# Substitutions in a nanobody designed against a HicA family toxin

Target, a type II toxin-antitoxin system HicA family toxin from Methylobacterium: MAAVTPAAAIDRARALLVAEGFVEVGQGTRGESFYFSLPGAEGQLRVANHPRTPRQRLKHPEVVASLVVAEPLSEAALRGRLSATLRDFRARRGQPTMAIKPPRQL

Starting nanobody (VHH): QVQLQESGGGLVQAGGSLRLSCAASGRISSNYLMGWFRQAPGKEREFVAAIALSNGSTNYADSVKGRFTISRDNAKNTVYLQMNSLKPEDTAVYYCAATDLRLGRRGLGYWGQGTQVTVSS

Folding the sequences together gives this model.
């Protein structure tokens, strides 16, 4: 399976995130990083062609998961990495454990 | 704090329609992203529809495109899900969800308690 450029893989990931209900809410100043929110979730998911520095992580604690595509990827590899990133996002926001559990009520 | 209350669920025959409402109490601003998710027994929660309150932009899961419409009434602090051409596969608990999108802050996520939709054949 042919690999695509990081930019093309990132564009594909952005479309797949929209299909999962994410909405793009920001971009980096160089147009190389993209930020997504999900209704009902705390935090954001980042897709970019480079990792964040420690300083960037401290400045933007709202980013709780990041998909980095710094080299060409096949569609299968991209989907695998995106799936792992989505699992991280869901675990860190607590969606399966906090949002689904019914509260104790009268 | 924002509290979300769903209503409008019920039992309907296949091919029928329902309109779900999600009323928000508290301060909802144009910076909110709101949406609907559903969860059938034994399945993972899945996305249904979302609306950005800043510009009215909408997004839908492929399984509901052309049948469901998300809309808002800002005067009532309410988001709606119009569900047409209902199928048994649409049977689920439907949850309203909201996130404050303010830049530079940890977005706060809110969920309603859910409303049951049952579509019989």
């Amino acid at each position: 399976m042919a690999a695509v450029t990081p930019a093309a893989a990132i564009d594909r990931a952005r479309a797949l995130l929209v299909a999962e209900g994410f909405v793009e809410v920001g971009q980096g100043t160089r147009g190389e990083s993209f930020y997504f929110s999900l209704p009902g979730a705390e935090g954001q998911l980042r897709v970019a062609n480079h990792p964040r520095t420690p300083r960037q992580r401290l400045k933007h604690p709202e980013v709780v998961a990041s998909l980095v595509v710094a080299e060409p990827l096949s569609e299968a590899a991209l989907r695998g990495r995106l799936s792992a990133t989505l699992r991280d996002f869901r675990a860190r926001r607590g969606q399966p454990t906090m949002a689904i559990k019914p509260p104790r009520q009268l | 704090q924002v509290q979300l209350q769903e209503s409008g669920g019920g039992l309907v025959q296949a091919g029928g329609s329902l309109r779900l409402s999600c009323a928000a109490s508290g301060r909802i601003s144009s910076n909110y992203l709101m949406g609907w998710f559903r969860q059938a027994p034994g399945k993972e929660r899945e996305f249904v529809a979302a609306i950005a309150l800043s510009n009215g932009s909408t997004n839908y899961a492929d399984s509901v495109k052309g049948r469901f419409t998300i809309s808002r009434d800002n005067a009532k602090n309410t988001v709606y899900l119009q569900m047409n051409s209902l199928k048994p596969e649409d049977t689920a608990v439907y949850y309203c969800a909201a996130t404050d999108l303010r830049l530079g802050r940890r977005g706060l996520g809110y969920w309603g308690q859910g409303t049951q939709v049952t579509v019989s054949s």

The site centers on the target's Leu38–Glu42 loop and the neighboring strand bearing Val23 and Val25. In the starting design, binder Leu33 in CDR1 rests against target Val23, Ser37, Leu38 and Pro39, while CDR3 and several framework residues meet the loop. Numbering is sequential along each chain, not by an antibody scheme.

All structures and outcomes here are computed predictions, untested by experiment. Each trial is compared with the baseline, the best design up to that point.

## Trial 1: Gly104Ser + Gly109Asn

This pair is predicted to bind far more weakly. Both CDR3 glycines originally graze the target, Gly104 at Glu62 and Gly109 at Gly40–Glu42. The variant cannot be placed reliably. Added side chains may crowd the surface or restrict CDR3's shape.

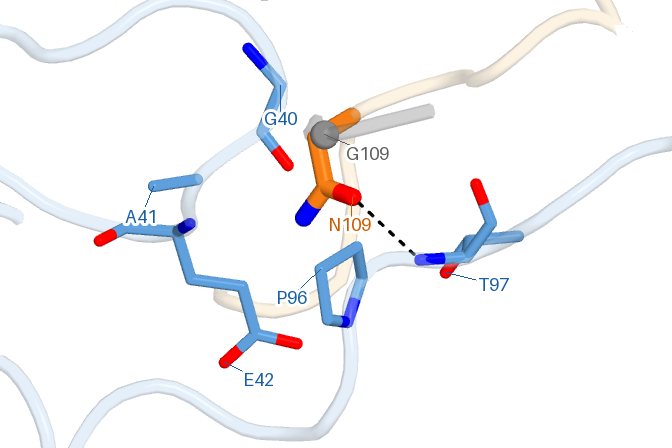
Gly109Asn near target Gly40, Ala41 and Glu42, with the old residue gray, the new one orange and the target blue. Each close-up shows one of several predicted models, with close polar atoms joined by dashes; the text goes by what most predictions agree on, which may be fewer bonds.

## Trial 2: Leu101Val + Gly104Ala

Computed binding drops sharply. Binder Leu101 lies against target Val25 in the baseline, but the variant has no dependable binding geometry. Valine preserves hydrophobic character, so suspicion falls on replacing Gly104, common to both trials so far.

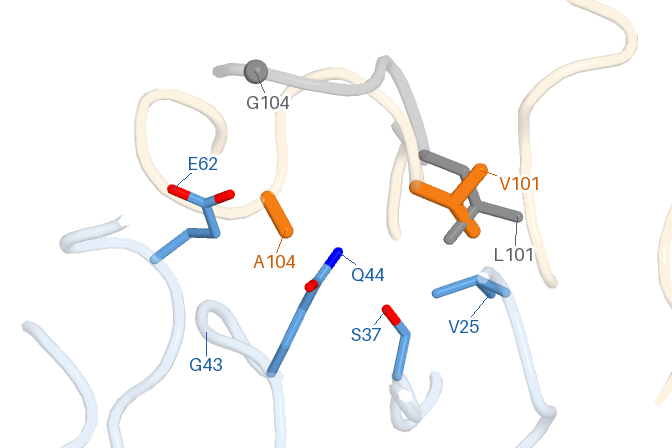
Leu101Val + Gly104Ala with target Val25, Gln44 and Glu62.

## Trial 3: Thr99Leu + Gly109Val

The result is a large predicted loss. Binder Thr99 hydrogen-bonds to the backbone of target Leu38, Gly40 and Ala41. Leucine has no hydroxyl to do this, and valine adds bulk beside the same loop. Either could explain why no convincing complex emerges.

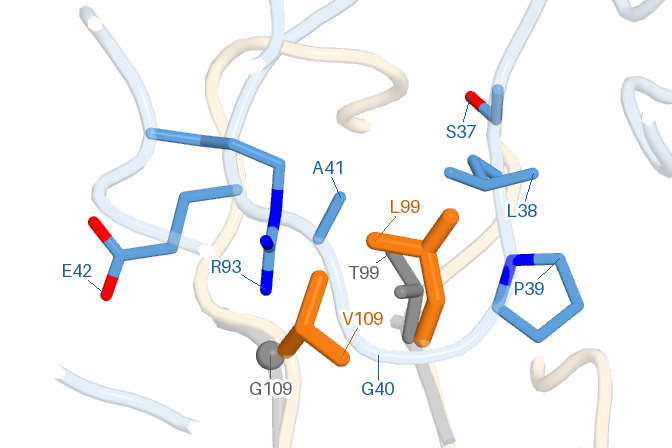
Thr99Leu + Gly109Val, overlaid on the baseline pose, beside target Leu38–Glu42.

## Trial 4: Ala52Arg + Leu108Ser

This variant is predicted to bind more tightly. In CDR2, Ala52 makes no consistent contact, whereas arginine reaches target Val25. Binder position 108 only brushes target Glu42 as leucine or serine. The longer reach at 52 is a plausible cause, although the binder also shifts position. Both substitutions enter the baseline.

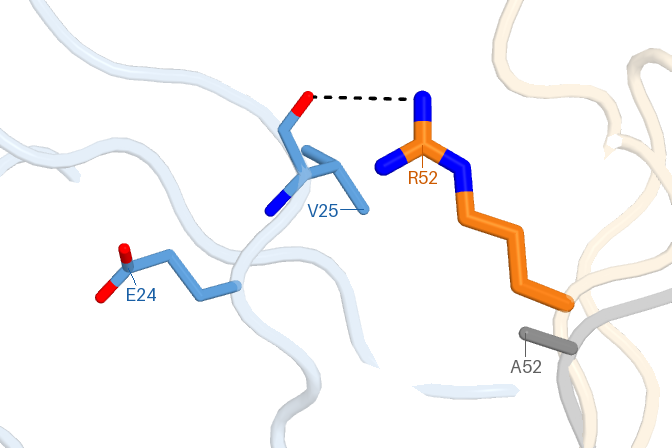
Ala52Arg beside target Glu24 and Val25.

## Trial 5: Ala97Phe + Ala98Thr

The pair is computed to be strongly unfavorable. At the base of CDR3, Ala97 sits against target Pro39, and Ala98 shares a backbone hydrogen bond with target Gly40. Such a close approach probably leaves little room for larger residues, and the variant's placement is uncertain.

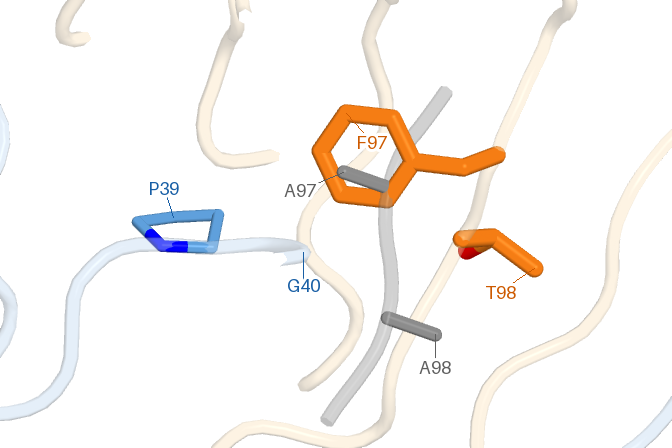
Ala97Phe + Ala98Thr with target Pro39 and Gly40.

## Trial 6: Tyr32Phe + Leu103Arg

Computed binding is essentially unchanged. Binder position 32 has no lasting contact in either form. Arg103, unlike leucine, hydrogen-bonds to target His60. As the pose shifts, binder Arg106 meets target Val64 and binder Phe47 leaves target Glu20. The new contacts bring no net benefit, and the baseline stays.

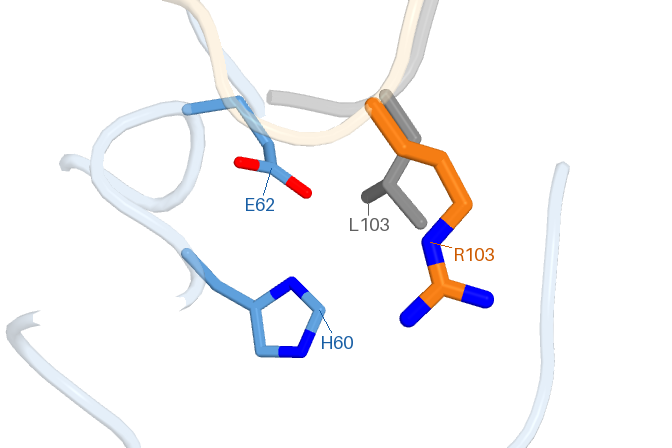
Leu103Arg near target His60 and Glu62.

## Trial 7: Leu101Ile + Leu103Gly

The variant is level with the baseline by the score and is not kept. Isoleucine covers target Val25 as leucine does, and binder position 103 makes no regular contact before or after. The Leu103 side chain appears dispensable.

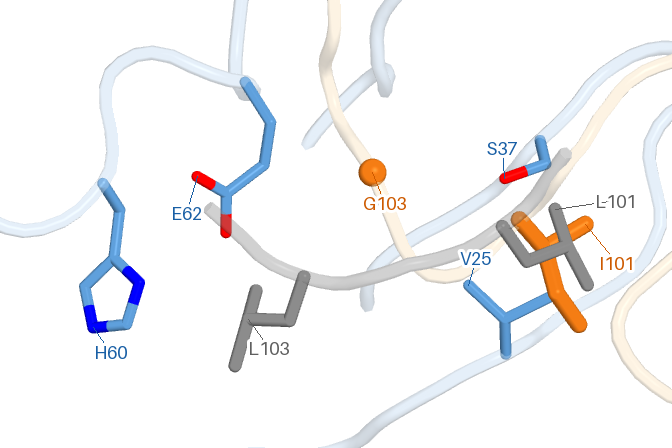
Leu101Ile + Leu103Gly with target Val25, His60 and Glu62.

## Trial 8: Leu101Val + Arg102Ser + Leu103Arg

Together these give a predicted gain. Val101 retains the contact with target Val25, and its backbone now hydrogen-bonds to target Gln44. Binder positions 102 and 103, previously unengaged, approach the target: Ser102 skims Gln44 and Glu62, while Arg103 lies against His60 and bonds to the Gln27 backbone.

The binder resettles, bringing its Ala50 onto target Pro39 and its Asn59 to the target Phe22 backbone, while giving up some contacts with target Leu38 and Glu20. Smaller residues at 101 and 102 may let CDR3 sit closer, but no single substitution can be credited. All three are carried forward.

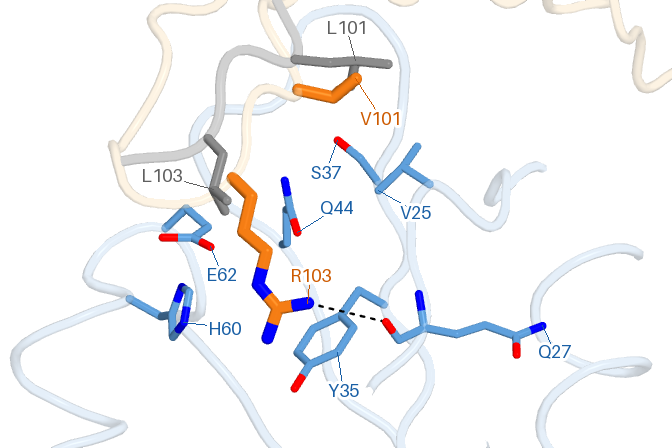
Leu101Val + Leu103Arg with target Val25, Gln27, Gln44 and His60.

## Trial 9: Thr99Glu + Val101Tyr + Gly109Glu

This combination is far inferior by the score, with no reliable complex. Two acidic side chains replace small binder residues at the target's Gly40–Glu42 stretch, where Glu42 could repel them. Tyrosine may also be too large for the space Val101 occupies beside target Val25.

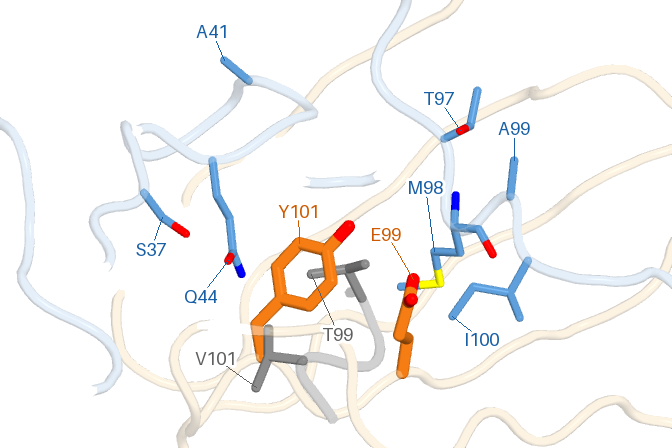
Thr99Glu + Val101Tyr near target Ser37, Ala41 and Gln44.

## Trial 10: Gly104Glu + Tyr110Leu

Predicted binding is much weaker. In the baseline, the backbone of binder Gly104 hydrogen-bonds to target Glu62, and Tyr110 only grazes target Gly40. The variant finds no trustworthy pose. Charge repulsion is possible, but the earlier losses involving serine and alanine suggest a broader need for glycine at 104.

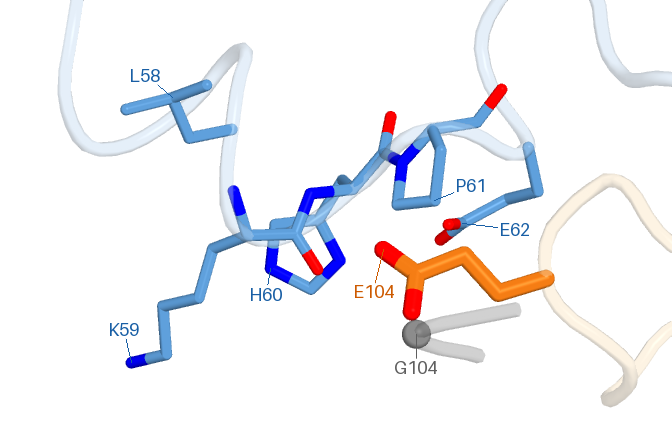
Gly104Glu, overlaid on the baseline pose, near target His60, Pro61 and Glu62.

## Trial 11: Arg52Tyr + Ser108His

Computed binding goes up. Tyr52 gives up arginine's hydrogen bond to the target Val25 backbone but still lies against that residue, where a flat ring may make a better hydrophobic partner. His108, like serine, has only marginal contact with target Glu42.

Binder Thr99 regains its backbone partners at target Leu38 and Gly40, and the bond to target Gln44 passes from binder Val101 to Ser102. The pair, whose effects are not separated, joins the baseline.

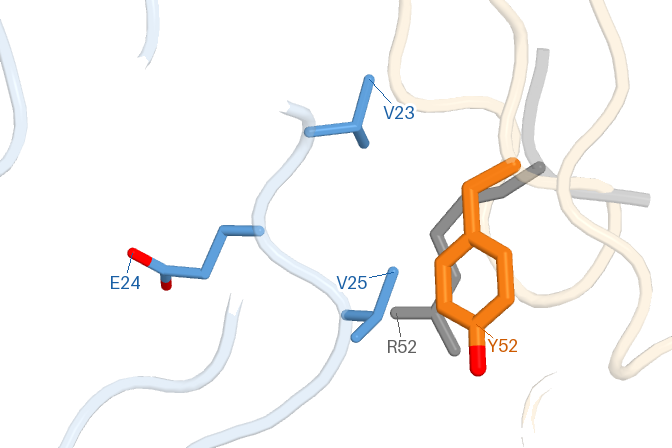
Arg52Tyr beside target Val23, Glu24 and Val25.

## Trial 12: Thr99Gln + Arg103Ser

The pair is computed to be highly unfavorable. Gln99 touches target Pro39, Ala41 and Glu42 and bonds to the backbone of the last two, but lacks threonine's bonds to Leu38 and Gly40. Ser103 hydrogen-bonds to target His60 and Glu62, which arginine only brushes, while binder Arg106 loses its bond to target Glu42.

Since position 103 has tolerated glycine, the likelier cause is that glutamine is too long to fit the target loop as threonine does.

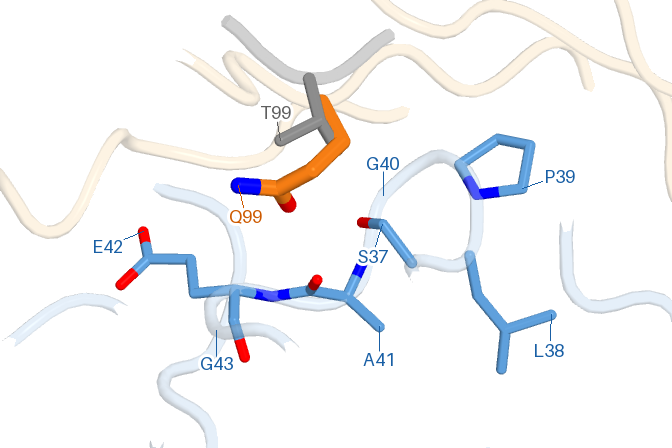
Thr99Gln against target Leu38–Glu42.

## Trial 13: Tyr52Ala + Arg103Leu + His108Ala

Computed binding falls steeply. Ala52 no longer reaches target Val25, while binder positions 103 and 108 remain peripheral. The pose shifts, recovering some framework contacts but separating binder Asn59 from target Gly21 and breaking the binder Thr99 bond to target Leu38. This fits a role for a large residue at 52, without isolating it.

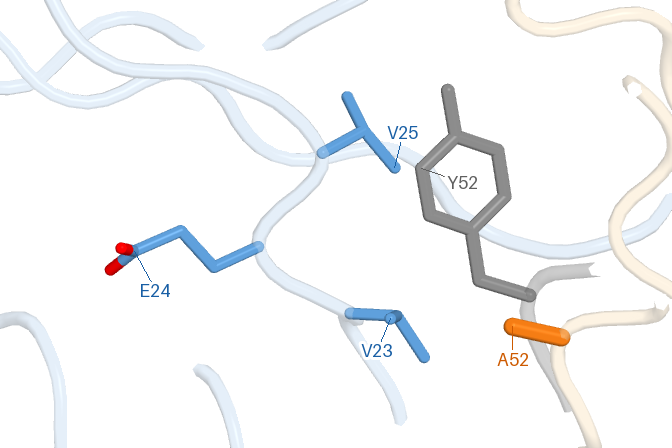
Tyr52Ala with target Val23, Glu24 and Val25.

## Trial 14: Tyr52Ile + Tyr110Leu

This variant is predicted to bind more weakly. Ile52 touches target Val23 as well as Val25, and Leu110 skims target Gly40 as tyrosine does. Binder Thr99 again loses its bond to target Leu38. The added hydrophobic contact does not compensate, and the contacts do not reveal which tyrosine matters more.

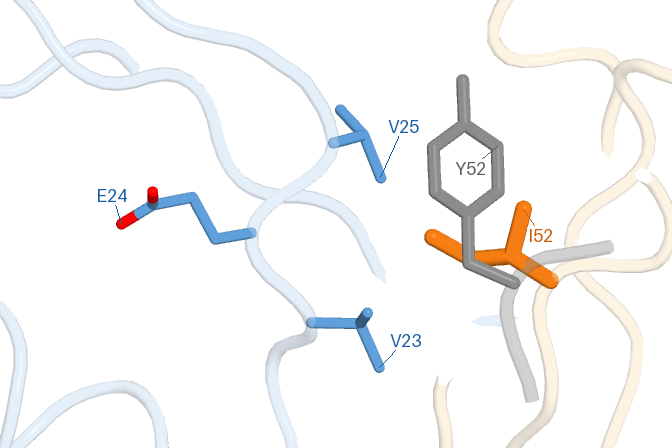
Tyr52Ile beside target Val23 and Val25.

## Trial 15: Leu33Gln + Tyr52Glu + Ala97Tyr

The three produce a large predicted loss, and the binder cannot be positioned with confidence. Polar residues replace Leu33 and Tyr52, which cover the target's hydrophobic Val23, Val25, Leu38 and Pro39. Tyr97 meanwhile puts a ring where alanine meets target Pro39. Any of these could be disruptive.

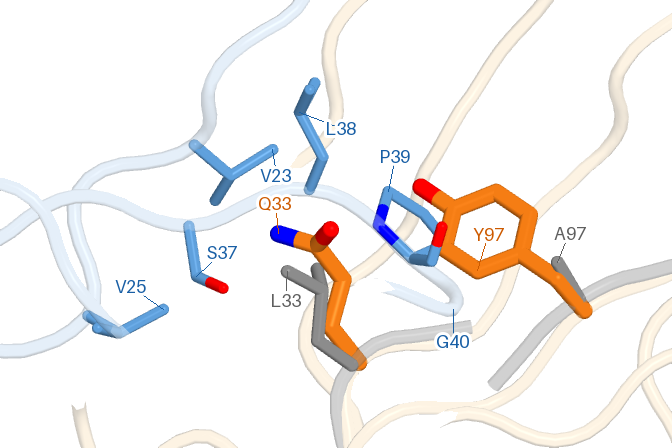
Leu33Gln + Ala97Tyr, overlaid on the baseline pose, with target Val23, Leu38 and Pro39.

## Trial 16: Ala50Thr + Val101Ser + Gly109Asp

By the score, this variant is greatly inferior, and its binding mode is unresolved. Threonine may crowd target Pro39, which Ala50 touches, and serine offers target Val25 less hydrophobic surface. Asp109 introduces negative charge where the glycine backbone bonds to target Glu42.

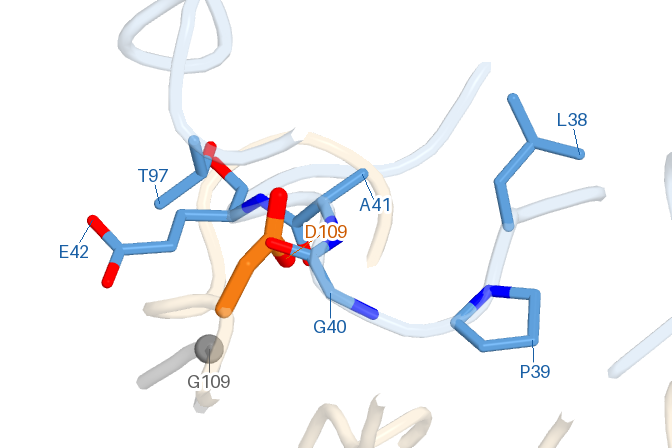
Gly109Asp, overlaid on the baseline pose, near target Gly40, Ala41 and Glu42.

## Trial 17: Asn59Gly + Arg105Tyr

The pair is predicted to bind much more weakly. Binder Asn59 hydrogen-bonds to the backbone of target Val18, Gly21 and Phe22, and glycine keeps none of these bonds. Tyr105 preserves the binder's backbone bond to target Glu62, though binder Arg106 and Gly109 lose theirs with target Glu42. Losing the asparagine amide is the most direct explanation, but removing a positive charge near two target glutamates may contribute.

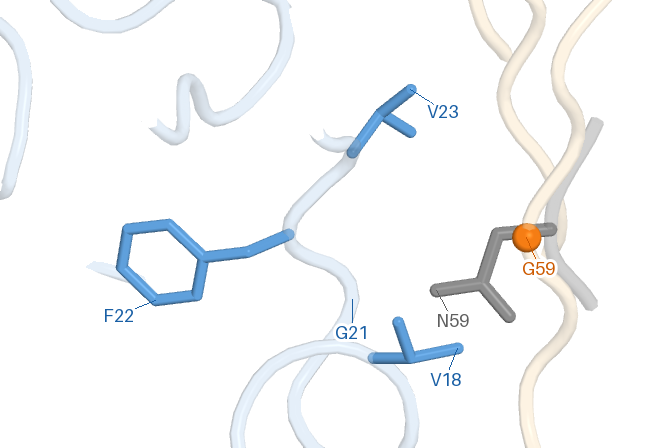
Asn59Gly with target Val18, Gly21 and Phe22.

## The final design

The best design comes from trial 11: QVQLQESGGGLVQAGGSLRLSCAASGRISSNYLMGWFRQAPGKEREFVAAIYLSNGSTNYADSVKGRFTISRDNAKNTVYLQMNSLKPEDTAVYYCAATDVSRGRRGHGYWGQGTQVTVSS

It differs from the start by Ala52Tyr + Leu101Val + Arg102Ser + Leu103Arg + Leu108His. It is predicted to bind far more tightly, and its interface is modelled with confidence.

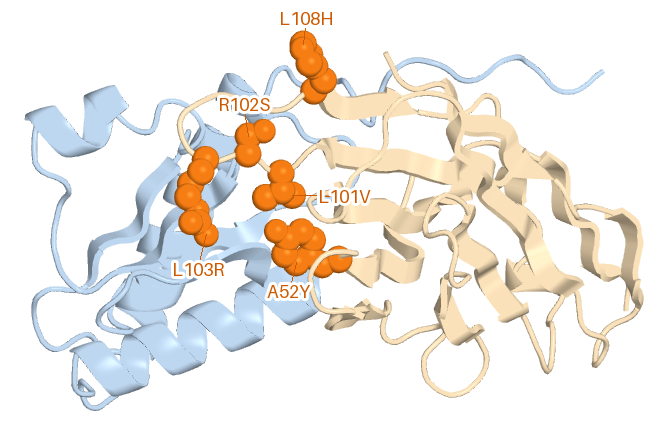
The final complex, with the target pale blue, the binder pale orange and the side chains that differ from the start as orange spheres.

## What the predictions favor against this target

The predictions favor hydrophobic cover for target Val23, Val25, Leu38 and Pro39, supplied by binder Leu33, a large residue at 52 (tyrosine in the best design) and an aliphatic residue such as valine at 101. Small alanines at binder positions 50, 97 and 98 suit the close fit around target Pro39 and Gly40.

They also favor short polar side chains that bond to exposed target backbone: binder Thr99 at Leu38, Gly40 and Ala41, and binder Asn59 at Val18, Gly21 and Phe22. CDR3 offers its own backbone in return, from Ser102 to target Gln44, from Gly104 and Arg105 to target Glu62, and from Gly109 to target Glu42. Binder positions 103 and 108 appear more permissive.

The changes to avoid are replacing binder Gly104, Gly109, Thr99 or Asn59, adding bulk against target Pro39, and placing acidic residues near target Glu42 or Glu62. Because every trial combines substitutions, these position-by-position preferences remain inferences.